# Mutating a minibinder against F(420)H(2) dehydrogenase subunit C

The target is F(420)H(2) dehydrogenase subunit C from Methanosarcinales.

Target sequence: MATDKTIMVELTDAFSDAISDVDVPSANRAEAKIDGSKVTEIMQFLRDKGFDHLSCISGVDYPPDKMEVVYHVTSYSAPLIITLKATLPRDDPNIDSLCAIYWNANWYERETWEMFGIVFNDCPYLKVLILPEEMDGEWPMRRDYAGYPNAT

Starting binder: GLEIFVRGSRYELRLREMESPLDGREVYMITIRDLRAPEDDPDNPEAFRELRTYIQDPGDAERAIHLLPIIAKKFIPESLEPGEPIEVRVTRQ

Modelled complex:
Amino acid sequence: MATDKTIMVELTDAFSDAISDVDVPSANRAEAKIDGSKVTEIMQFLRDKGFDHLSCISGVDYPPDKMEVVYHVTSYSAPLIITLKATLPRDDPNIDSLCAIYWNANWYERETWEMFGIVFNDCPYLKVLILPEEMDGEWPMRRDYAGYPNAT
Amino acid sequence: GLEIFVRGSRYELRLREMESPLDGREVYMITIRDLRAPEDDPDNPEAFRELRTYIQDPGDAERAIHLLPIIAKKFIPESLEPGEPIEVRVTRQ
Repeated sequence: MATDKTIMVELTDAFSDAISDVDVPSANRAEAKIDGSKVTEIMQFLRDKGFDHLSCISGVDYPPDKMEVVYHVTSYSAPLIITLKATLPRDDPNIDSLCAIYWNANWYERETWEMFGIVFNDCPYLKVLILPEEMDGEWPMRRDYAGYPNAT
Repeated sequence: GLEIFVRGSRYELRLREMESPLDGREVYMITIRDLRAPEDDPDNPEAFRELRTYIQDPGDAERAIHLLPIIAKKFIPESLEPGEPIEVRVTRQ
């Protein structure tokens, strides 16, 4: 068990009703599930604790009814990478943008949006980033995407 | 694991089957590198030096592999031009 002063204990104490499934699989990695409605508050808390680096945002499609946004935030001084996962309804997948907190969030949010159709609320710039313009709105990483056969 | 590398005159694309450096899970990493960009520019959303994305579900291997030629259509259009040099490498470990 980590000491009672570890960042994951502090995070859970601050957001007890919005954090679950906390795990520390190694000395340099931690993870948890989060309530997506608290994403900006959680990320601001972590930044204030020295997690200065947003390392990735990505998506996972779980048909028929949910999607997941996966965040990786890093403190090089700890050192520690924290993985945070937010479950979203597949019908209307949305979550607040992190662009006000991490300058590089926009590129990851555009990428996740163009692949899955997950909307990042108040994202300042939403245009396809790595897909051809003609594929806007096709969401090719959704598991039911008709343009390619899905793996069974 | 699998690696596919495609390099044109300005951009290089890479797909790698690998253990994520972020969480230790098996992922497909796709990178797009602008060989001419000096720096990422936070005020210009089209000016990146290198983009990295991780496909978190390894059961999506077929979908990850199919994305690469789609992305190449955007970033390596010289693959559509006769005589343009394109480097392609496929490695499986």

All structures and binding outcomes here are computed predictions, not measurements.

## Trial 1: P21R and D23Y

Q: Is the P21R/D23Y variant predicted to bind more strongly or more weakly than its parent, the starting design?

A: Neither; it is about equivalent, so the parent stays. Binder residue 21 hydrogen-bonds to target Arg29 through its backbone, with either side chain. Binder Tyr23 still touches target His72 and adds a hydrogen bond to target Ser58, without evident benefit.

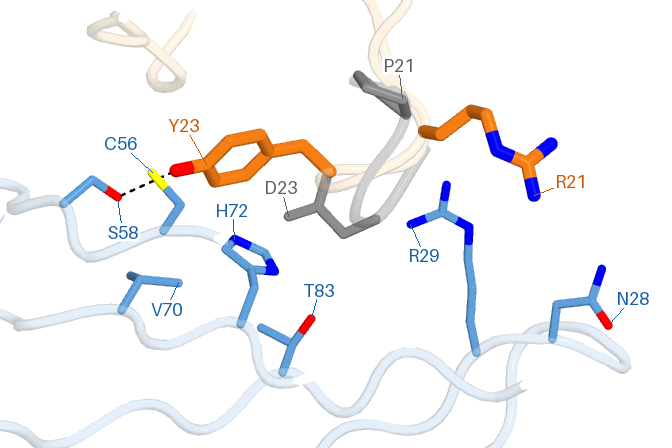
P21R and D23Y, with old side chains gray, new ones orange, and target residues including Arg29, Ser58 and His72 blue. Throughout, dashed lines are the polar contacts of just the one model drawn; the description keeps to bonds found in a majority of the models.

## Trial 2: L22Q and R52M

Q: Would the predictions prefer L22Q with R52M over the parent?

A: No, they favor the parent. Binder Leu22 rests against target Ser55 and His72. The polar glutamine loses Ser55, though its backbone bonds to target Arg29. Binder residue 52 only grazes the target either way, which suggests, without isolating it, that L22Q is responsible.

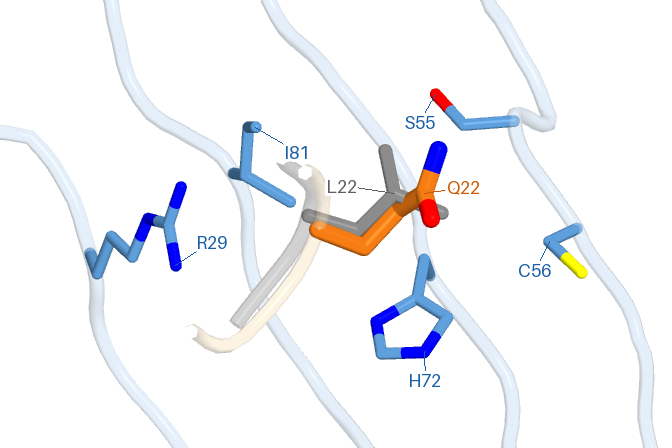
L22Q beside target Arg29, Ser55 and His72.

## Trial 3: R25K

Q: Up, down or flat: predicted binding after R25K?

A: Flat, and the parent stays. Binder Lys25 gives up arginine's salt bridge to target Glu31 and remains near the like-charged target Lys85. That bridge appears to contribute little.

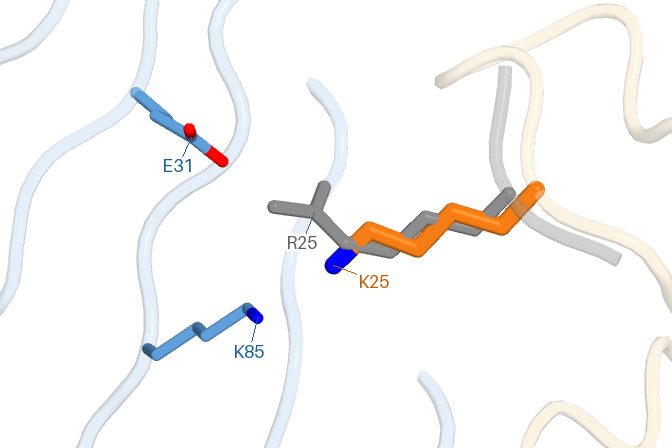
R25K with target Glu31 and Lys85.

## Trial 4: I32V

Q: Does I32V reduce predicted binding?

A: No, it holds, and the parent is unchanged. Ile32, on the binder's third strand, leans on target Ile130, which the shorter valine hardly reaches. This particular contact seems dispensable.

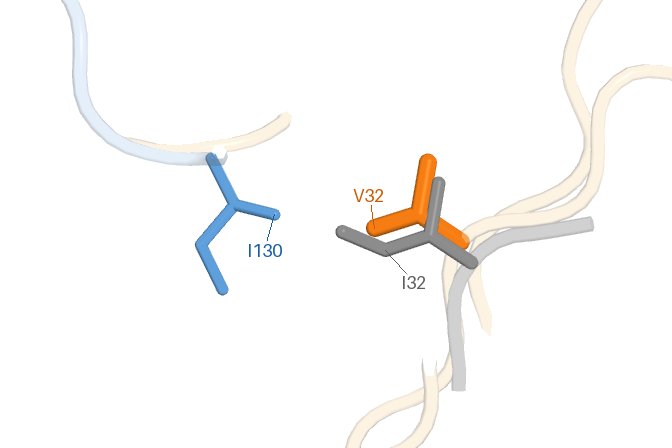
I32V next to target Ile130.

## Trial 5: E62P

Q: Which better describes the modelled E62P variant: a stronger binder than the parent, or a weaker one?

A: Stronger, and it becomes the parent. Neither side chain at this loop position keeps contact with the target. Nearby, binder Pro58 gains packing against target Val60 and a backbone hydrogen bond to target Arg143, while binder Lys73 loses its salt bridge to target Glu134. Proline restricts the backbone and may steady the approach to the binder's helix.

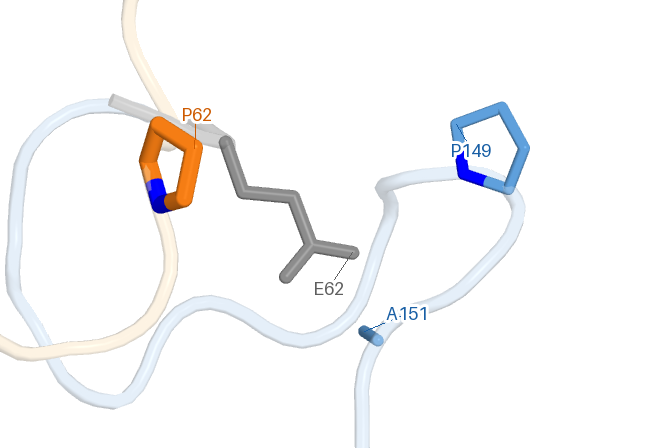
E62P with target Pro149 and Ala151.

## Trial 6: P58D and K73R

Q: Would P58D with K73R be expected to engage the target better than the parent?

A: No, it fares worse. Binder Asp58 forms a salt bridge with target Arg143, and binder Arg73 with target Glu134, but proline's packing against target Val60 disappears. Charged groups must shed water to pair, so the bridges may not repay the lost packing and rigidity.

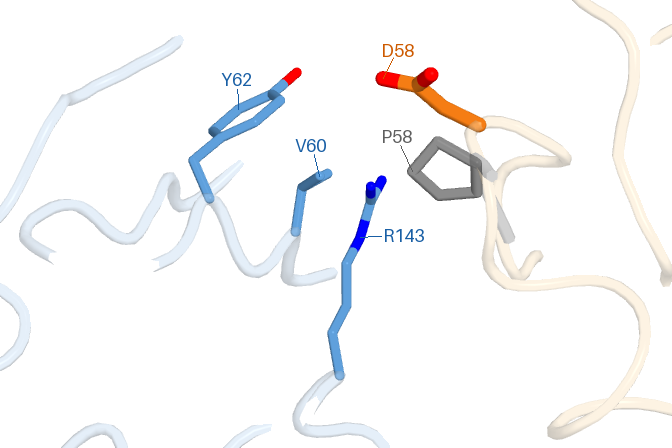
P58D near target Val60, Tyr62 and Arg143.

## Trial 7: K74R

Q: Does computed binding go up, go down or stay flat after K74R?

A: Down, by a lot. From the binder's helix, Lys74 hydrogen-bonds to the backbone of target Leu129 and Leu131. Arginine keeps those bonds but loses contact with target Pro132. Its broader tip may suit this loop less well, though the contacts hardly explain so large a drop.

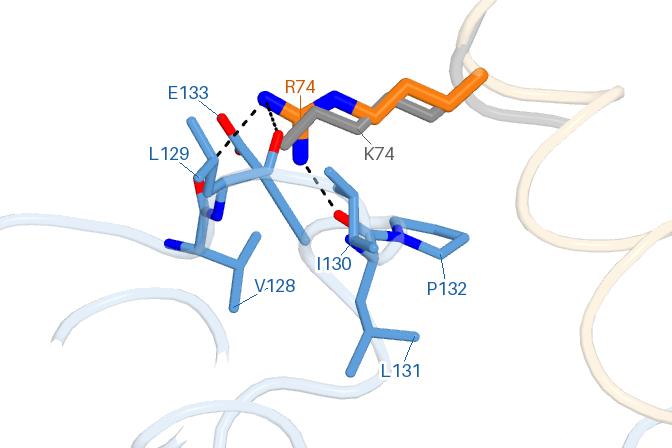
K74R against the target stretch from Val128 to Glu133.

## Trial 8: L22R and I71V

Q: Do L22R and I71V reduce predicted binding?

A: Yes, severely, and the variant cannot be placed reliably on the target. In the parent, Leu22 meets target Ser55 and His72, and Ile71 meets target Ile130. Adding charge at the first site or trimming the second could each be responsible.

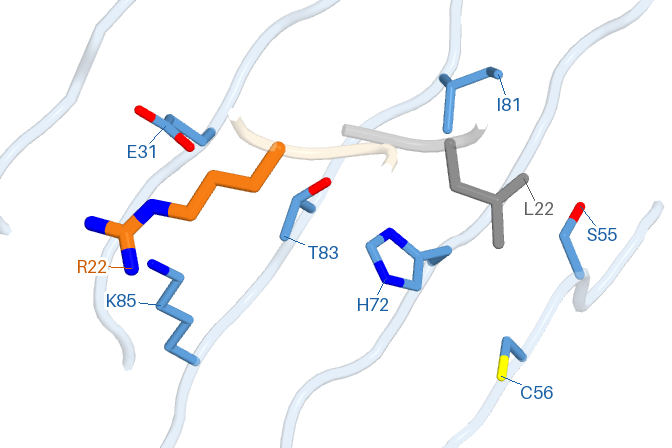
L22R, laid onto the parent's pose, near target Ser55, His72 and Lys85.

## Trial 9: L22N

Q: Is the L22N variant a stronger or a weaker predicted binder than the parent?

A: Weaker. Binder Asn22 retains target His72 but loses target Ser55, and binder Gln56 comes away from target Val60. This lone mutation suggests that the site prefers leucine's nonpolar bulk to a polar amide.

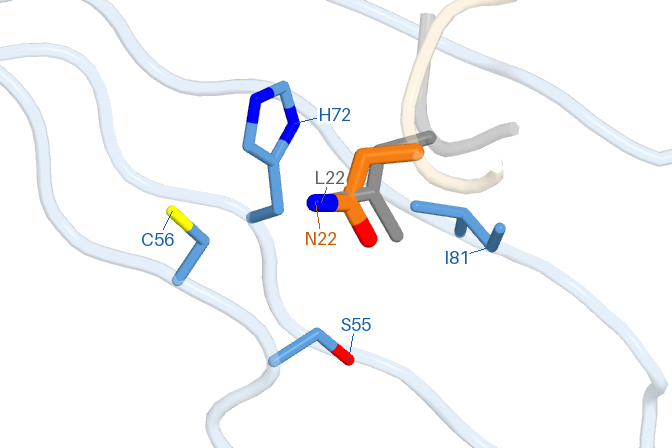
L22N beside target Ser55, Cys56, His72 and Ile81.

## Trial 10: L22S

Q: Would the predictions favor L22S over the parent?

A: No, the parent is far ahead. Binder Ser22 touches target Thr83 instead of target Ser55 and His72, and binder Asp23 loses His72 too. A small, polar side chain apparently cannot keep this loop seated.

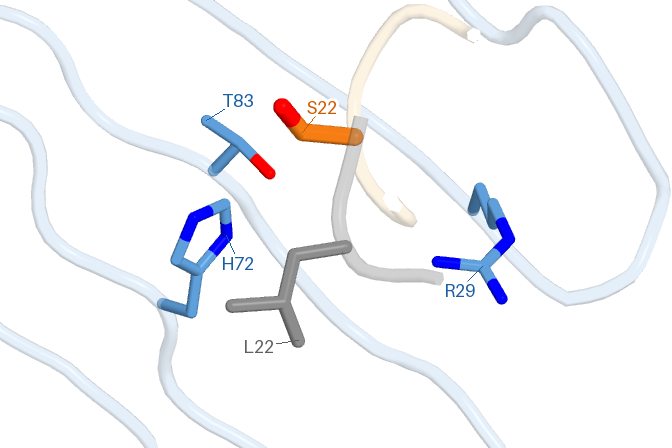
L22S near target Arg29, His72 and Thr83, with the parent laid onto the new pose.

## Trial 11: E46Y and H66E

Q: Up, down or flat: modelled binding after E46Y and H66E?

A: Up, and both mutations join the parent. Binder residue 46 trades a salt bridge to target Arg110 and contacts with target Tyr125 for target Leu129, where tyrosine both packs and hydrogen-bonds to the backbone. On the binder's helix, Glu66 keeps target Tyr148, leaves target Pro149 and hydrogen-bonds to target Asn150.

The pose shifts, settling binder Pro45 against target Trp107 and Leu129 and pairing binder Arg49 with target Glu111. Neither mutation can be credited alone.

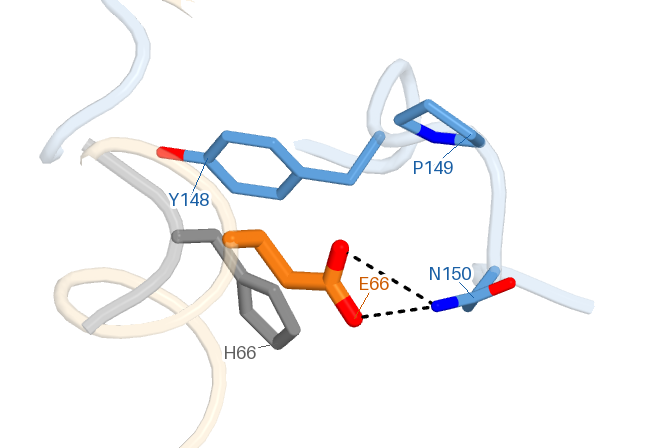
H66E with target Tyr148, Pro149 and Asn150.

## Trial 12: P45R

Q: Does P45R reduce computed binding?

A: Yes, greatly. Binder Arg45 finds no lasting contact to replace proline's with target Trp107 and Leu129. The pose moves, binder Tyr46 leaves Leu129, and binder Arg49 loses its salt bridge. A flexible, charged side chain seems ill suited to this nonpolar patch.

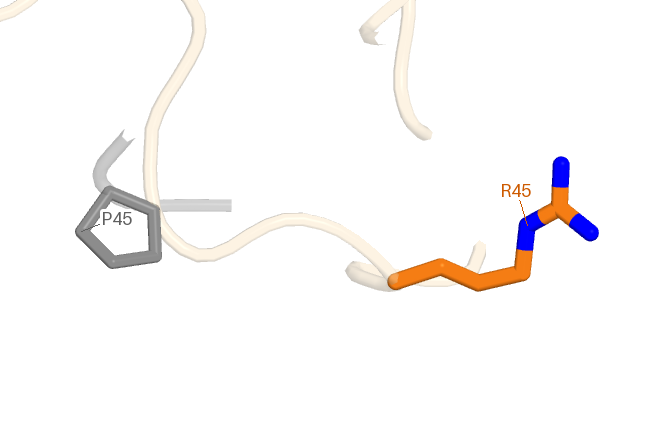
P45R, with the parent laid onto the new pose and no target residue close enough to draw.

## Trial 13: P45A

Q: Which is expected of P45A: stronger binding than the parent's, or weaker?

A: Weaker. Alanine also loses target Trp107 and Leu129, and binder Tyr46 again lets go of Leu129. Since alanine is small and neutral, proline's ring itself probably matters, both as a packing surface and in positioning its neighbor.

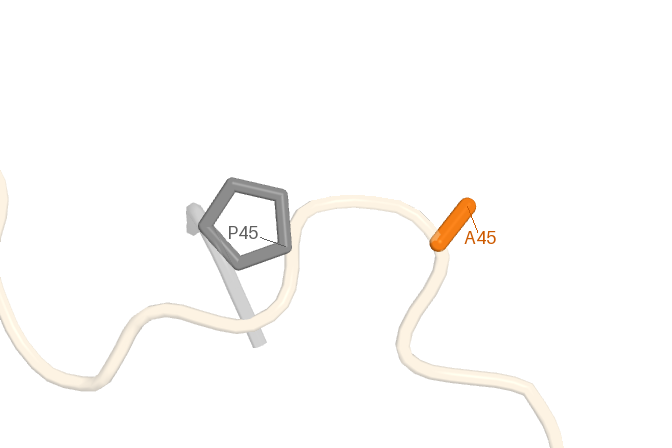
P45A, with the parent overlaid on the new pose and no target residue within drawing range.

## Trial 14: Y46F and Q56L

Q: Would Y46F with Q56L be predicted to outdo the parent?

A: No, it falls far behind. Lacking the hydroxyl, binder Phe46 loses both the hydrogen bond and the packing at target Leu129. Binder Leu56 still touches target Val60 but cannot reproduce glutamine's hydrogen bonds to target Arg143 and the backbone of target Asp61. Either polar group, or both, may matter.

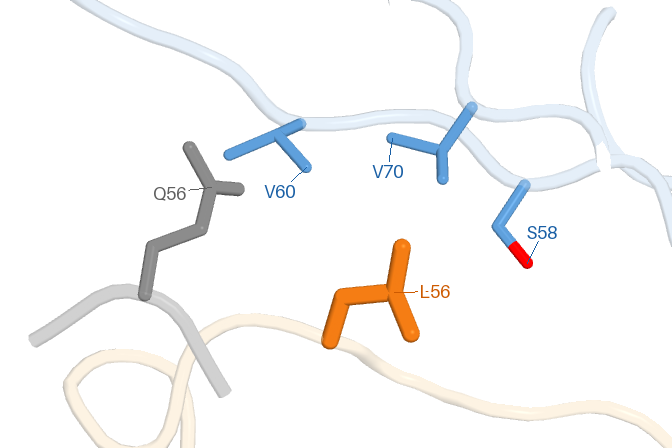
Q56L near target Ser58, Val60 and Val70, with the parent laid onto the new pose.

## Trial 15: E39P and P77I

Q: Is predicted binding up, down or flat after E39P and P77I?

A: Up, and this variant becomes the parent. Neither binder position holds a target contact before or after, though binder Lys74 gains a hydrogen bond to the backbone of target Ile130. Proline may stiffen the loop at 39, and its removal may ease the helix at 77, but the contacts leave the cause open.

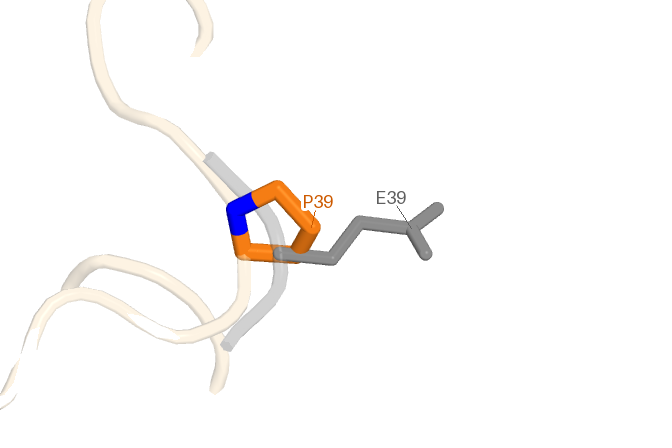
E39P, with no target residue near enough to show.

## Trial 16: L22H and D23V

Q: Do L22H and D23V reduce modelled binding?

A: Yes, sharply. Binder His22 keeps target Ser55 but loses target His72, which binder Val23 still touches. The pose shifts, and binder Pro45 and Tyr46 lose contacts with target Leu129. Altering one loop apparently unsettles another.

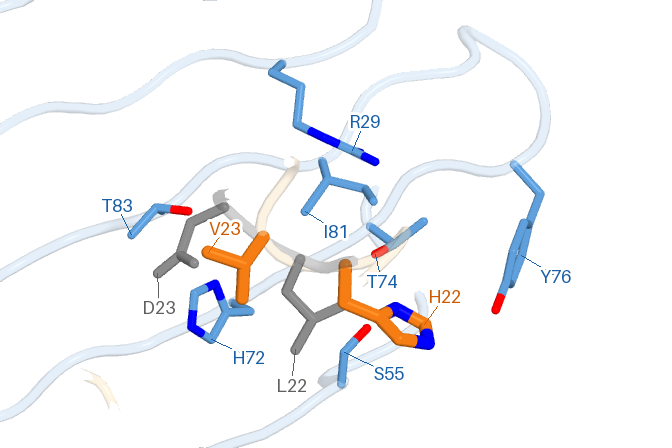
L22H and D23V among target residues including Arg29, Ser55 and His72.

## Trial 17: L22F and K74D

Q: Do L22F and K74D make a stronger or a weaker predicted binder than the parent?

A: A far weaker one, with no dependable bound structure. Aspartate cannot donate the hydrogen bonds that binder Lys74 gives the backbone of target Leu129, Ile130 and Leu131. Phenylalanine may also be too bulky beside target Ser55 and His72; the effects cannot be separated.

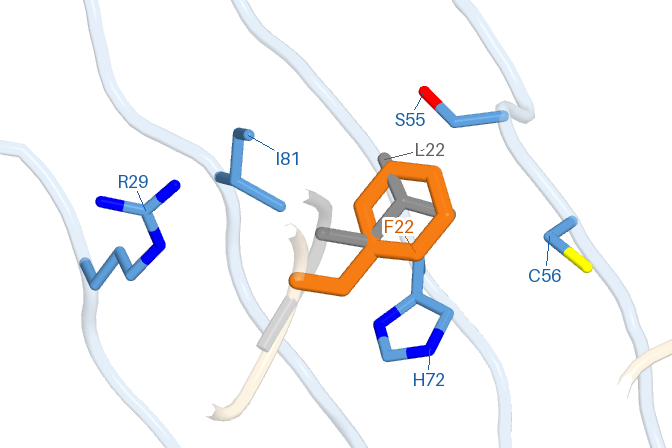
L22F with target Arg29, Ser55 and His72.

## Trial 18: Y46D and E66M

Q: Would the predictions choose Y46D with E66M over the parent?

A: No, they strongly favor the parent. Binder Asp46 turns to target Arg110 and Tyr125, much like the original glutamate, and binder Pro45 leaves target Trp107 and Leu129. Binder Met66 still meets target Tyr148, so the rearranged loop is the likelier, though unproven, cause.

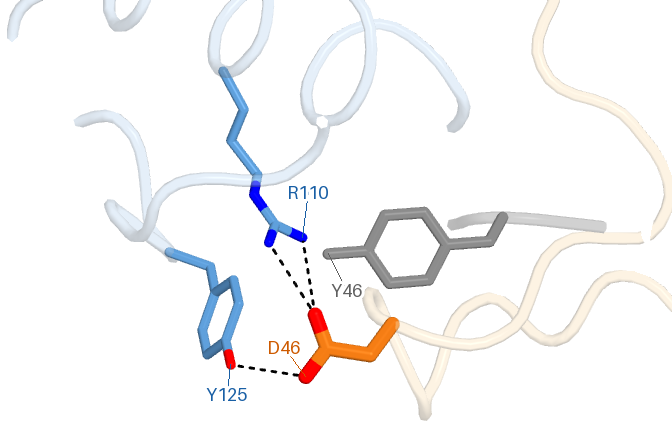
Y46D with target Arg110 and Tyr125, the parent laid onto the new pose.

## What this target wants from a binder

The best design carries E62P, E46Y, H66E, E39P and P77I, and is predicted to bind far better than the start.

Final binder: GLEIFVRGSRYELRLREMESPLDGREVYMITIRDLRAPPDDPDNPYAFRELRTYIQDPGDAPRAIELLPIIAKKFIIESLEPGEPIEVRVTRQ

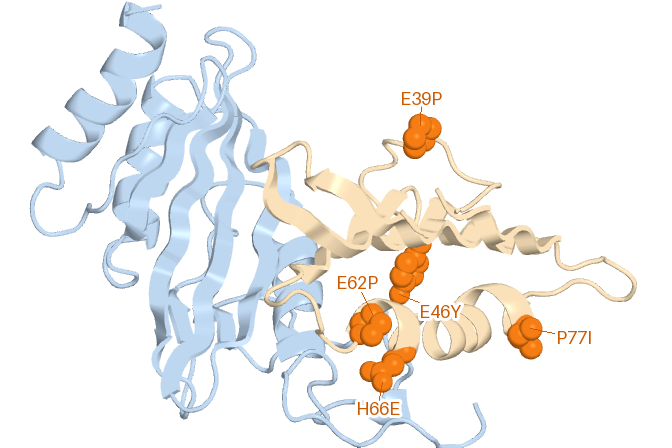
The final complex, with the target pale blue, the binder pale orange and side chains that differ from the start as orange spheres.

The predictions favor leucine at binder position 22, against target Ser55 and His72. Along the target's Leu129 to Leu131 loop, they favor a compact proline at 45, a lysine at 74 that bonds to the backbone, and probably a tyrosine at 46. Binder Gln56's hydrogen bonds may also count. Away from direct contact, they favor binder Pro62, and Pro39 together with Ile77.

The modelled interface also includes binder positions never mutated here. Leu67 and Ile70 cover target Met115, Met135, Met141 and Tyr148 between them, Asp57 and Asp60 pair with target Arg143, and Arg63 bonds to the target backbone nearby.

The predictions argue against polar replacements for binder Leu22, giving up binder Pro45, and treating arginine as interchangeable with binder Lys74. They also discourage trading close packing for salt bridges, as in the variants with aspartate at binder position 46 or 58.